# Editing a nanobody against Immunity protein 35

The starting design was a 126-residue nanobody against Immunity protein 35 from Pseudonocardiaceae, possibly a single domain of that protein. Nothing was measured in the lab: all structures and outcomes came from computer prediction. Numbering runs sequentially along each chain rather than by an antibody scheme.

Target: MEVTRADAVERARTALQDHYGKDLHDDELGTVVVQEELVEEYPAAWLVPFASEHFIRTGDLNYALVPSVLLVPKDGSPAHYPPSAIPVVEYLENVASGRTQWLG

Starting design: EVQLQASGGGLVQAGGSLRLSCAASGRTFSRYDMAWFRQAPGKEREFVTAISRSGDPISYTDSVKGRFTISRDNAKNTVYLEMNSLKPEDTAVYYCATIQFLTRGGRPYGIASLYWGQGTQVTVSS

Folding the sequences together gives this model.
Amino acid sequence: MEVTRADAVERARTALQDHYGKDLHDDELGTVVVQEELVEEYPAAWLVPFASEHFIRTGDLNYALVPSVLLVPKDGSPAHYPPSAIPVVEYLENVASGRTQWLG
Amino acid sequence: EVQLQASGGGLVQAGGSLRLSCAASGRTFSRYDMAWFRQAPGKEREFVTAISRSGDPISYTDSVKGRFTISRDNAKNTVYLEMNSLKPEDTAVYYCATIQFLTRGGRPYGIASLYWGQGTQVTVSS
């Protein structure tokens, strides 16, 4: 039973509420939105981008959230931010091949 | 795990120059974009500039354009920040970072991860 794209978006919203509160708001950077049209599928997980509305309008990296993507495993494991010690695509490949387990 | 050590900071008078270096250890340096951030006392850490893994500058924050130049030497696992025409407003701890930009059509739309090392203090006196 795999997590669908729509499921992944909703799981990401829930995880963001845990971080940014129910209104998805950062006092410095403004409202936080899931960028649904930028969702990417990988064999083991969905990559679900999010951003502040200010960054979406301006492209100004000072308003970029860090991180600005959640990984949503298809096996139902918890959504989590990518580990910083490994490139995200390599991490996803390692999980899919069984070389590592989810770190989140 | 990558280790990042920024160096080259110090005290300089306004109008002066400094060159910061950031040495990376680890096998993945050439697979990362690299960035410089700074944090002034009492302020949030802010983005200064970034360079792609192929050596092309990606962006400079407006306040440093024309004065700061980022570069990298993948053979030495090192990124540099050449800072000219320094102003008291540039006073901050400067951090180098590995960064993974998310791009579409050649434009960054987000950051997948960011890891900063230890910073170096730059103080610009008037």
């Amino acid at each position: 039973m795999e997590v669908t794209r729509a499921d992944a978006v909703e799981r990401a919203r829930t995880a963001l509420q845990d971080h940014y509160g129910k209104d998805l708001h950062d006092d410095e950077l403004g409202t936080v939105v899931v960028q649904e049209e930028l969702v990417e599928e990988y064999p083991a997980a969905w990559l679900v981008p999010f951003a502040s509305e200010h960054f979406i309008r301006t492209g100004d990296l000072n308003y970029a959230l860090v991180p600005s993507v959640l990984l949503v495993p298809k096996d139902g494991s918890p959504a989590h931010y990518p580990p910083s010690a490994i490139p995200v695509v390599e991490y996803l490949e390692n999980v899919a091949s069984g070389r590592t387990q989810w770190l989140g | 795990e990558v280790q990042l050590q920024a160096s080259g900071g110090g005290l300089v008078q306004a109008g002066g120059s400094l060159r910061l270096s950031c040495a990376a250890s680890g096998r993945t340096f050439s697979r990362y974009d690299m960035a410089w951030f700074r944090q002034a006392p009492g302020k949030e850490r802010e983005f200064v500039t970034a360079i792609s893994r192929s050596g092309d500058p990606i962006s400079y924050t407006d306040s440093v354009k024309g004065r700061f130049t980022i570069s990298r030497d993948n053979a030495k696992n090192t990124v540099y920040l050449e800072m000219n025409s320094l102003k008291p407003e540039d006073t901050a701890v400067y951090y180098c970072a590995t960064i993974q930009f998310l791009t579409r059509g050649g434009r960054p739309y987000g950051i997948a991860s960011l890891y900063w090392g230890q910073g170096t203090q730059v103080t610009v006196s008037s």

The nanobody sat mainly on its CDR3 loop. There, F101 lay against target L61, L102 against target V69, and Y109 against target L38 and P49. R104 formed a salt bridge with target E40, while I111 and L114 flanked target V66. Q100 and the CDR1 residues R31 and Y32 met the target's S84–E90 stretch, and framework F47 and T61 hydrogen-bonded to target N62.

## Trial 1

R31Y/L102S/Y109R ranked far lower than the starting design, and no reliable pose emerged. The edits removed the charge paired with target E90, the leucine on target V69 and the ring on target L38 and P49. Any of these losses could have mattered.

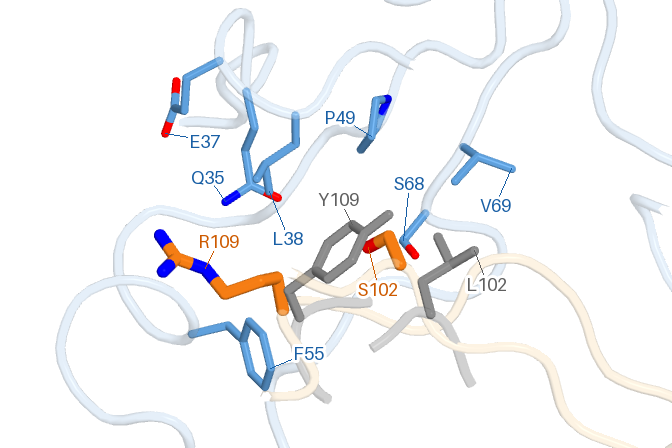
Y109R and L102S near target L38, P49 and V69, with old side chains gray, new ones orange and target residues blue. Dashes in these pictures mark polar contacts in a single prediction; only those that persist from model to model count as bonds in the text.

## Trial 2

L102H alone also fell far behind in the prediction, leaving the pose uncertain. Leucine had rested on target V69, so a polar imidazole probably suited this greasy spot poorly.

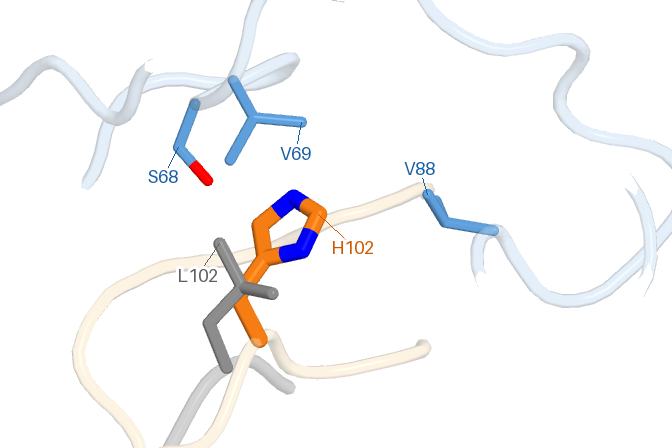
L102H with target S68, V69 and V88.

## Trial 3

R31K/L102M/S113H outperformed the starting design in silico and became the working design. K31 kept the salt bridge to target E90 and also leaned on target P87. M102 stayed hydrophobic but met target L47 instead of V69, and H113 touched target S84 as serine had. Q100 traded a hydrogen bond to the backbone of target I86 for contact with target V88. No single edit could be credited.

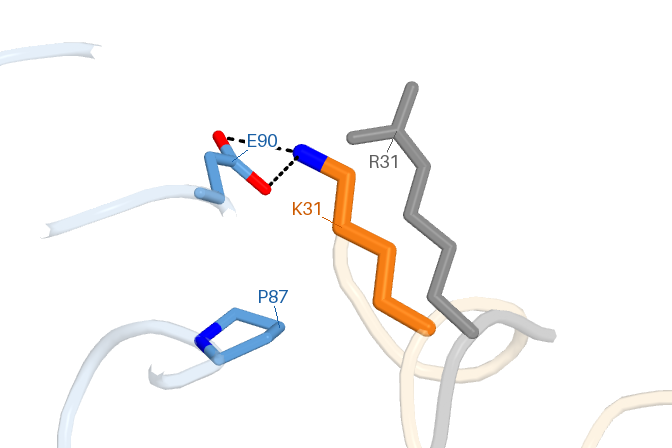
R31K with target P87 and E90.

## Trial 4

K31R/I99L/L114D ranked far below the working design. R31 still paired with target E90 but left target P87, and neither residue at 99 touched the target steadily. D114 remained against target V66, where a carboxylate beside a nonpolar side chain was a plausible, though unisolated, cost.

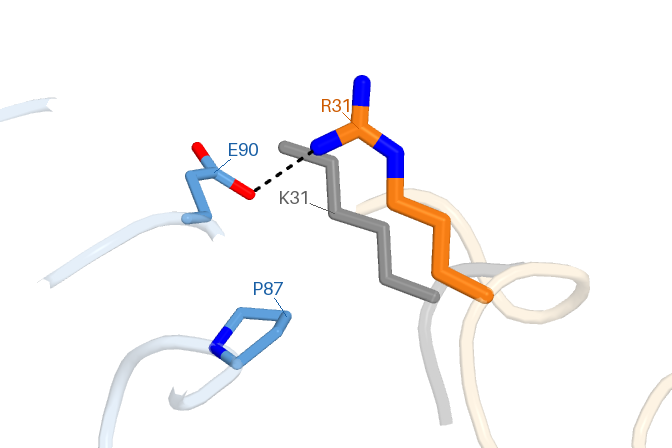
K31R with target P87 and E90.

## Trial 5

Y109W/A112V came out behind in the prediction. Tryptophan kept the packing on target L38 and P49 and reached target V69, but tyrosine's hydrogen bond to target E40 and backbone bond to target Q35 vanished. Valine pressed on target V69 and V88, which alanine had only grazed. The added bulk may not have repaid the lost polar contacts.

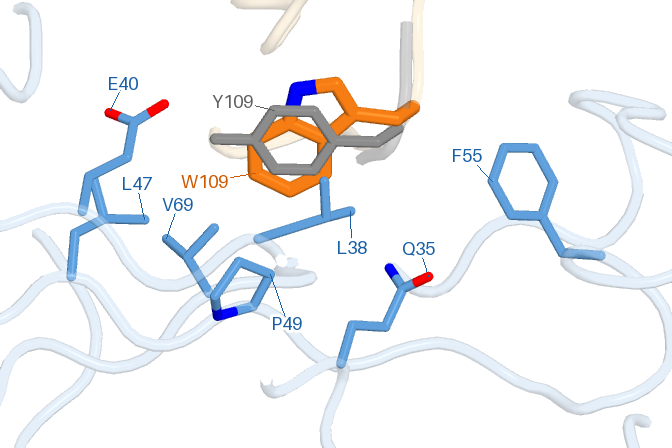
Y109W with target Q35, L38, E40, P49 and V69.

## Trial 6

Y32L/Y109H underperformed badly in silico and gave no dependable pose. Leucine could not reproduce Y32's hydrogen bonding to the backbone of target S84 and A85. Histidine offered a smaller, more polar ring to target L38 and P49. Their separate effects were unknown.

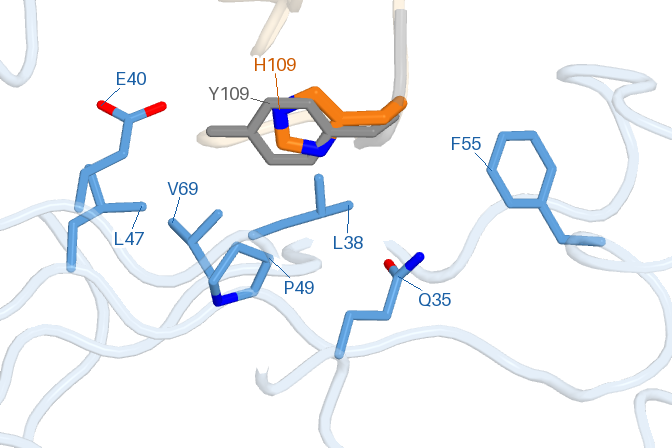
Y109H with target L38, E40 and P49.

## Trial 7

Q100E ranked level with the working design and was not kept. Glutamate, nearly the same shape as glutamine, preserved the packing on target P87 and V88 and the hydrogen bond to that valine's backbone. Elsewhere, Y109 lost its bond to target E40.

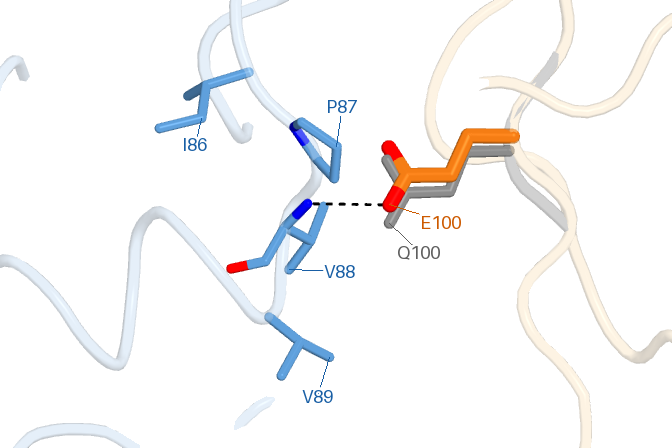
Q100E with target I86, P87 and V88.

## Trial 8

With I111Y/H113Y/L114F, the design dropped far behind in the prediction and could not be placed confidently. I111 had nestled against target A64 and V66 while its backbone bonded to target S68. H113 had touched target S84, and L114 target V66. Larger rings throughout this stretch may have crowded a close fit.

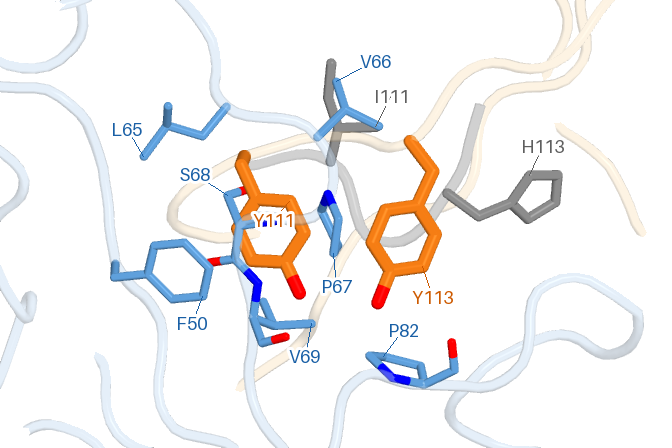
I111Y and H113Y, laid onto the earlier design's pose, with target V66, P67, S68 and P82.

## Trial 9

K31R/M102F came out about even in the prediction, so the working design stood. R31 again held target E90 without P87, suggesting that this edit had not driven the drop in trial 4. F102 spread across target L47, V69 and V88, though I111 slipped off target A64 and R104 lost a hydrogen bond to the backbone of target L38. Position 102 seemed to accept varied nonpolar shapes.

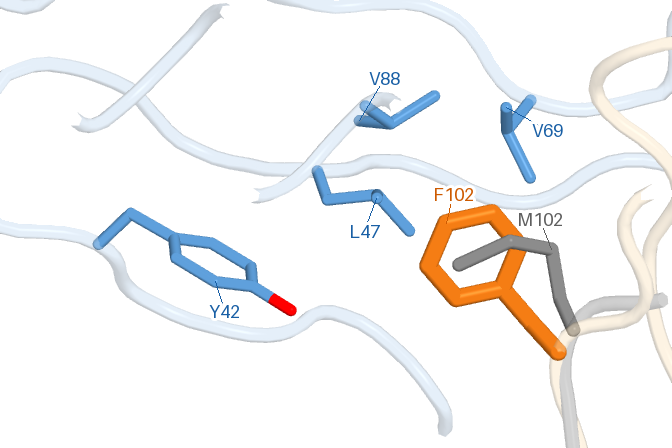
M102F with target L47, V69 and V88.

## Trial 10

K31F/R104M/Y109L ranked much lower, with no trustworthy pose. The edits removed the positive partners of target E90 and E40, along with Y109's hydroxyl. Those glutamates may have been left facing nonpolar groups unable to satisfy them.

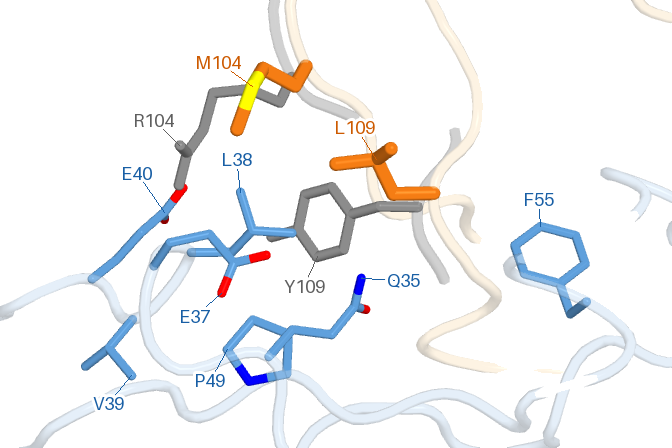
Y109L and R104M with target L38, E40 and P49.

## Trial 11

Y32F/I99A came out ahead in the prediction and was carried forward. Without its hydroxyl, residue 32 exchanged hydrogen bonding to the backbone of target S84 and A85 for packing on target I86 and P87. A99 had no steady target contact, but P108 and I111 newly reached target L61. A smaller residue at the base of CDR3 may have let the loop settle differently.

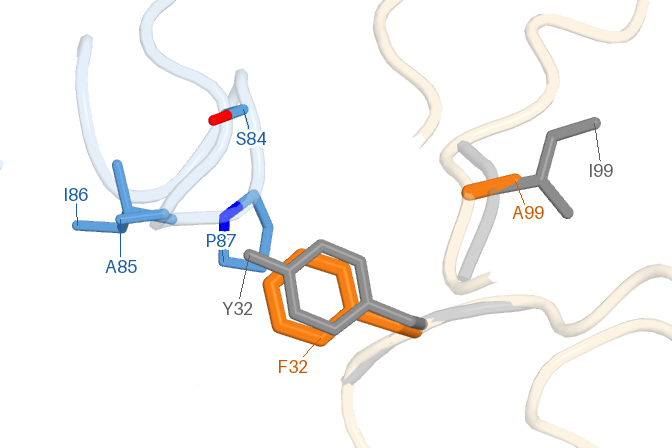
Y32F and I99A with target S84, A85, I86 and P87.

## Trial 12

R104Y/P108R/I111Y underperformed by a wide margin in silico, and its pose was unresolved. It gave up the salt bridge to target E40, replaced a rigid proline on target L61 with a flexible charged chain, and enlarged the residue lying against target L61, A64 and V66. Each was a possible cause.

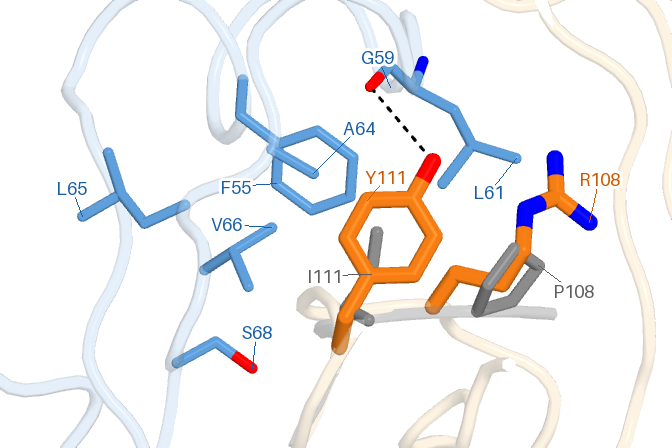
I111Y and P108R with target L61, A64, V66 and S68.

## Trial 13

F32Y left the ranking essentially unchanged and was not adopted. Tyrosine hydrogen-bonded to the backbone of target A85 instead of packing on target I86 and P87. Since either ring served, I99A was the likelier source of the gain in trial 11.

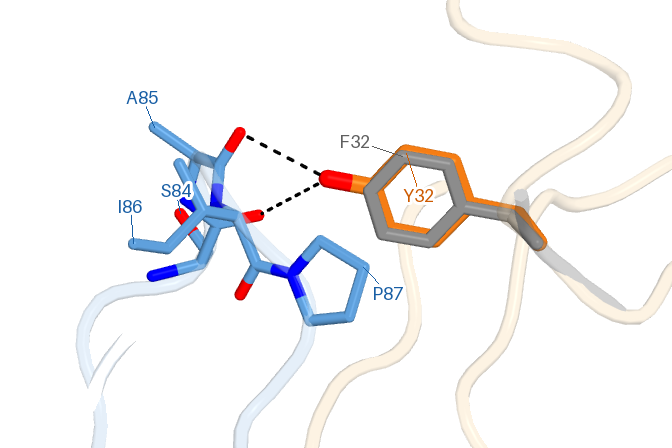
F32Y with target A85, I86 and P87.

## Trial 14

F101S/R104Q/G110N ranked far lower and yielded no convincing pose. Serine removed the ring on target L61, and neutral glutamine could not form a salt bridge with target E40. Asparagine added a side chain where glycine had skimmed target F55 and S68, perhaps with little room to spare.

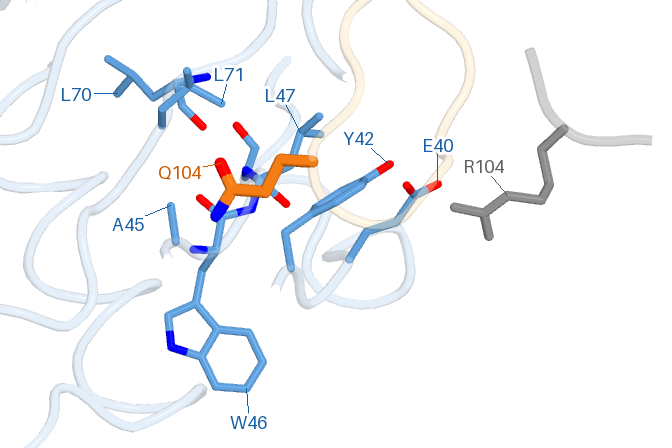
R104Q, laid onto the earlier design's pose, with target E40, Y42 and L47.

## Trial 15

Q100D/F101A/A112M finished well behind in the prediction. The shorter D100 kept its bond to the backbone of target V88 and its contact with target P87, but no longer packed on the valine. A101 lost target L61 altogether. M112 gained target V69, P82 and V88, so, as in trial 5, extra packing from this position did not rescue the variant.

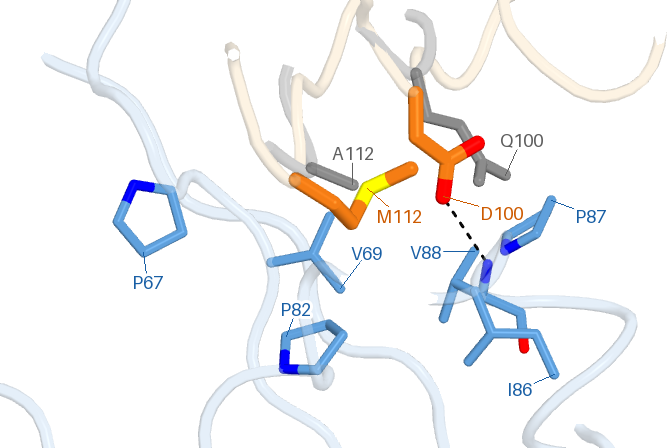
A112M and Q100D with target V69, P82, P87 and V88.

## Trial 16

Q100E outperformed the working design in silico and was kept. As in trial 7, glutamate matched glutamine's contacts with target P87 and V88, so these did not explain the gain. The background now included Y32F/I99A, suggesting that the edit's value depended on its neighbours.

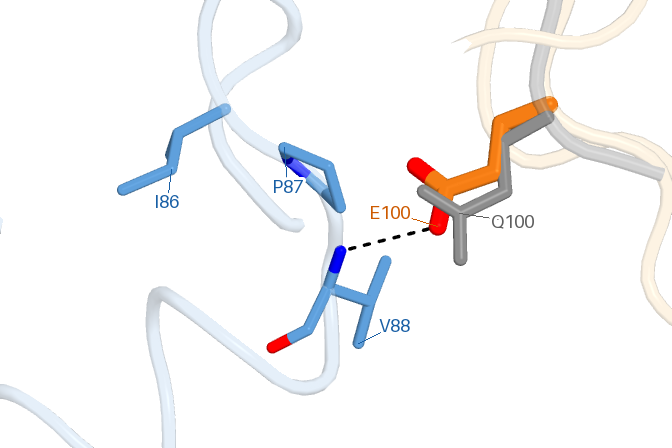
Q100E with target I86, P87 and V88.

## Trial 17

L114N ranked lower and was discarded. Leucine had packed on target V66, which asparagine scarcely reached. Together with L114D in trial 4, this pointed to a preference for a nonpolar side chain here.

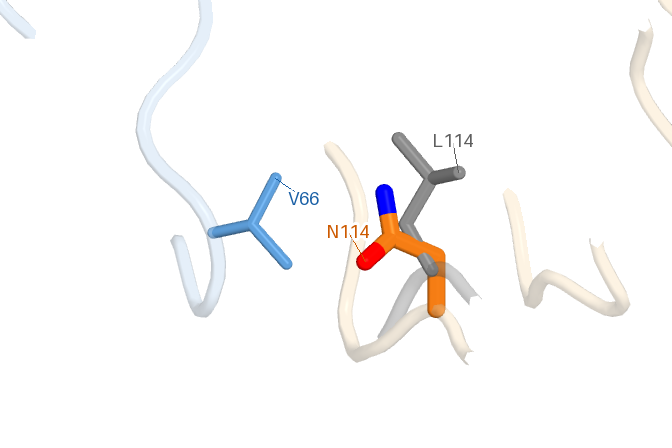
L114N with target V66.

## The best design and what the target wants

The best design came from trial 16. It carried R31K/Y32F/I99A/Q100E/L102M/S113H and ranked far higher than the start, with a confidently predicted interface.

Final design: EVQLQASGGGLVQAGGSLRLSCAASGRTFSKFDMAWFRQAPGKEREFVTAISRSGDPISYTDSVKGRFTISRDNAKNTVYLEMNSLKPEDTAVYYCATAEFMTRGGRPYGIAHLYWGQGTQVTVSS

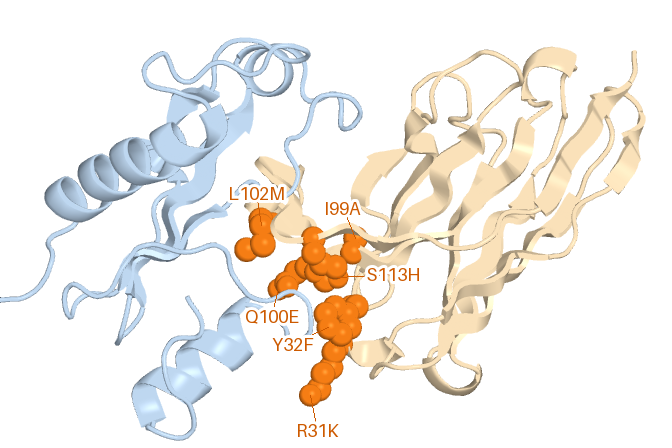
The whole final complex, with the target pale blue, the binder pale orange and side chains that differ from the start as orange spheres.

The predictions favored nonpolar contacts through the middle of the site: binder F47, F101, P108 and I111 around target L61, and I111 and L114 on target V66. They also favored keeping Y109 on target L38 and P49 and positive charges at 31 and 104, facing target E90 and E40. Support for most of these came from combined edits or persistent contacts rather than isolated changes.

Beside target A85–V88, they favored phenylalanine or tyrosine at 32, glutamate at 100 in the final background and, probably indirectly, a small residue at 99. Leucine, methionine and phenylalanine all served at 102, although M102 had no steady contact in the final model.

The clearest things to avoid were polar residues at 102 and 114. Variants that shrank F101, replaced R104 or Y109, or enlarged I111 or A112 also ranked lower, always alongside other edits.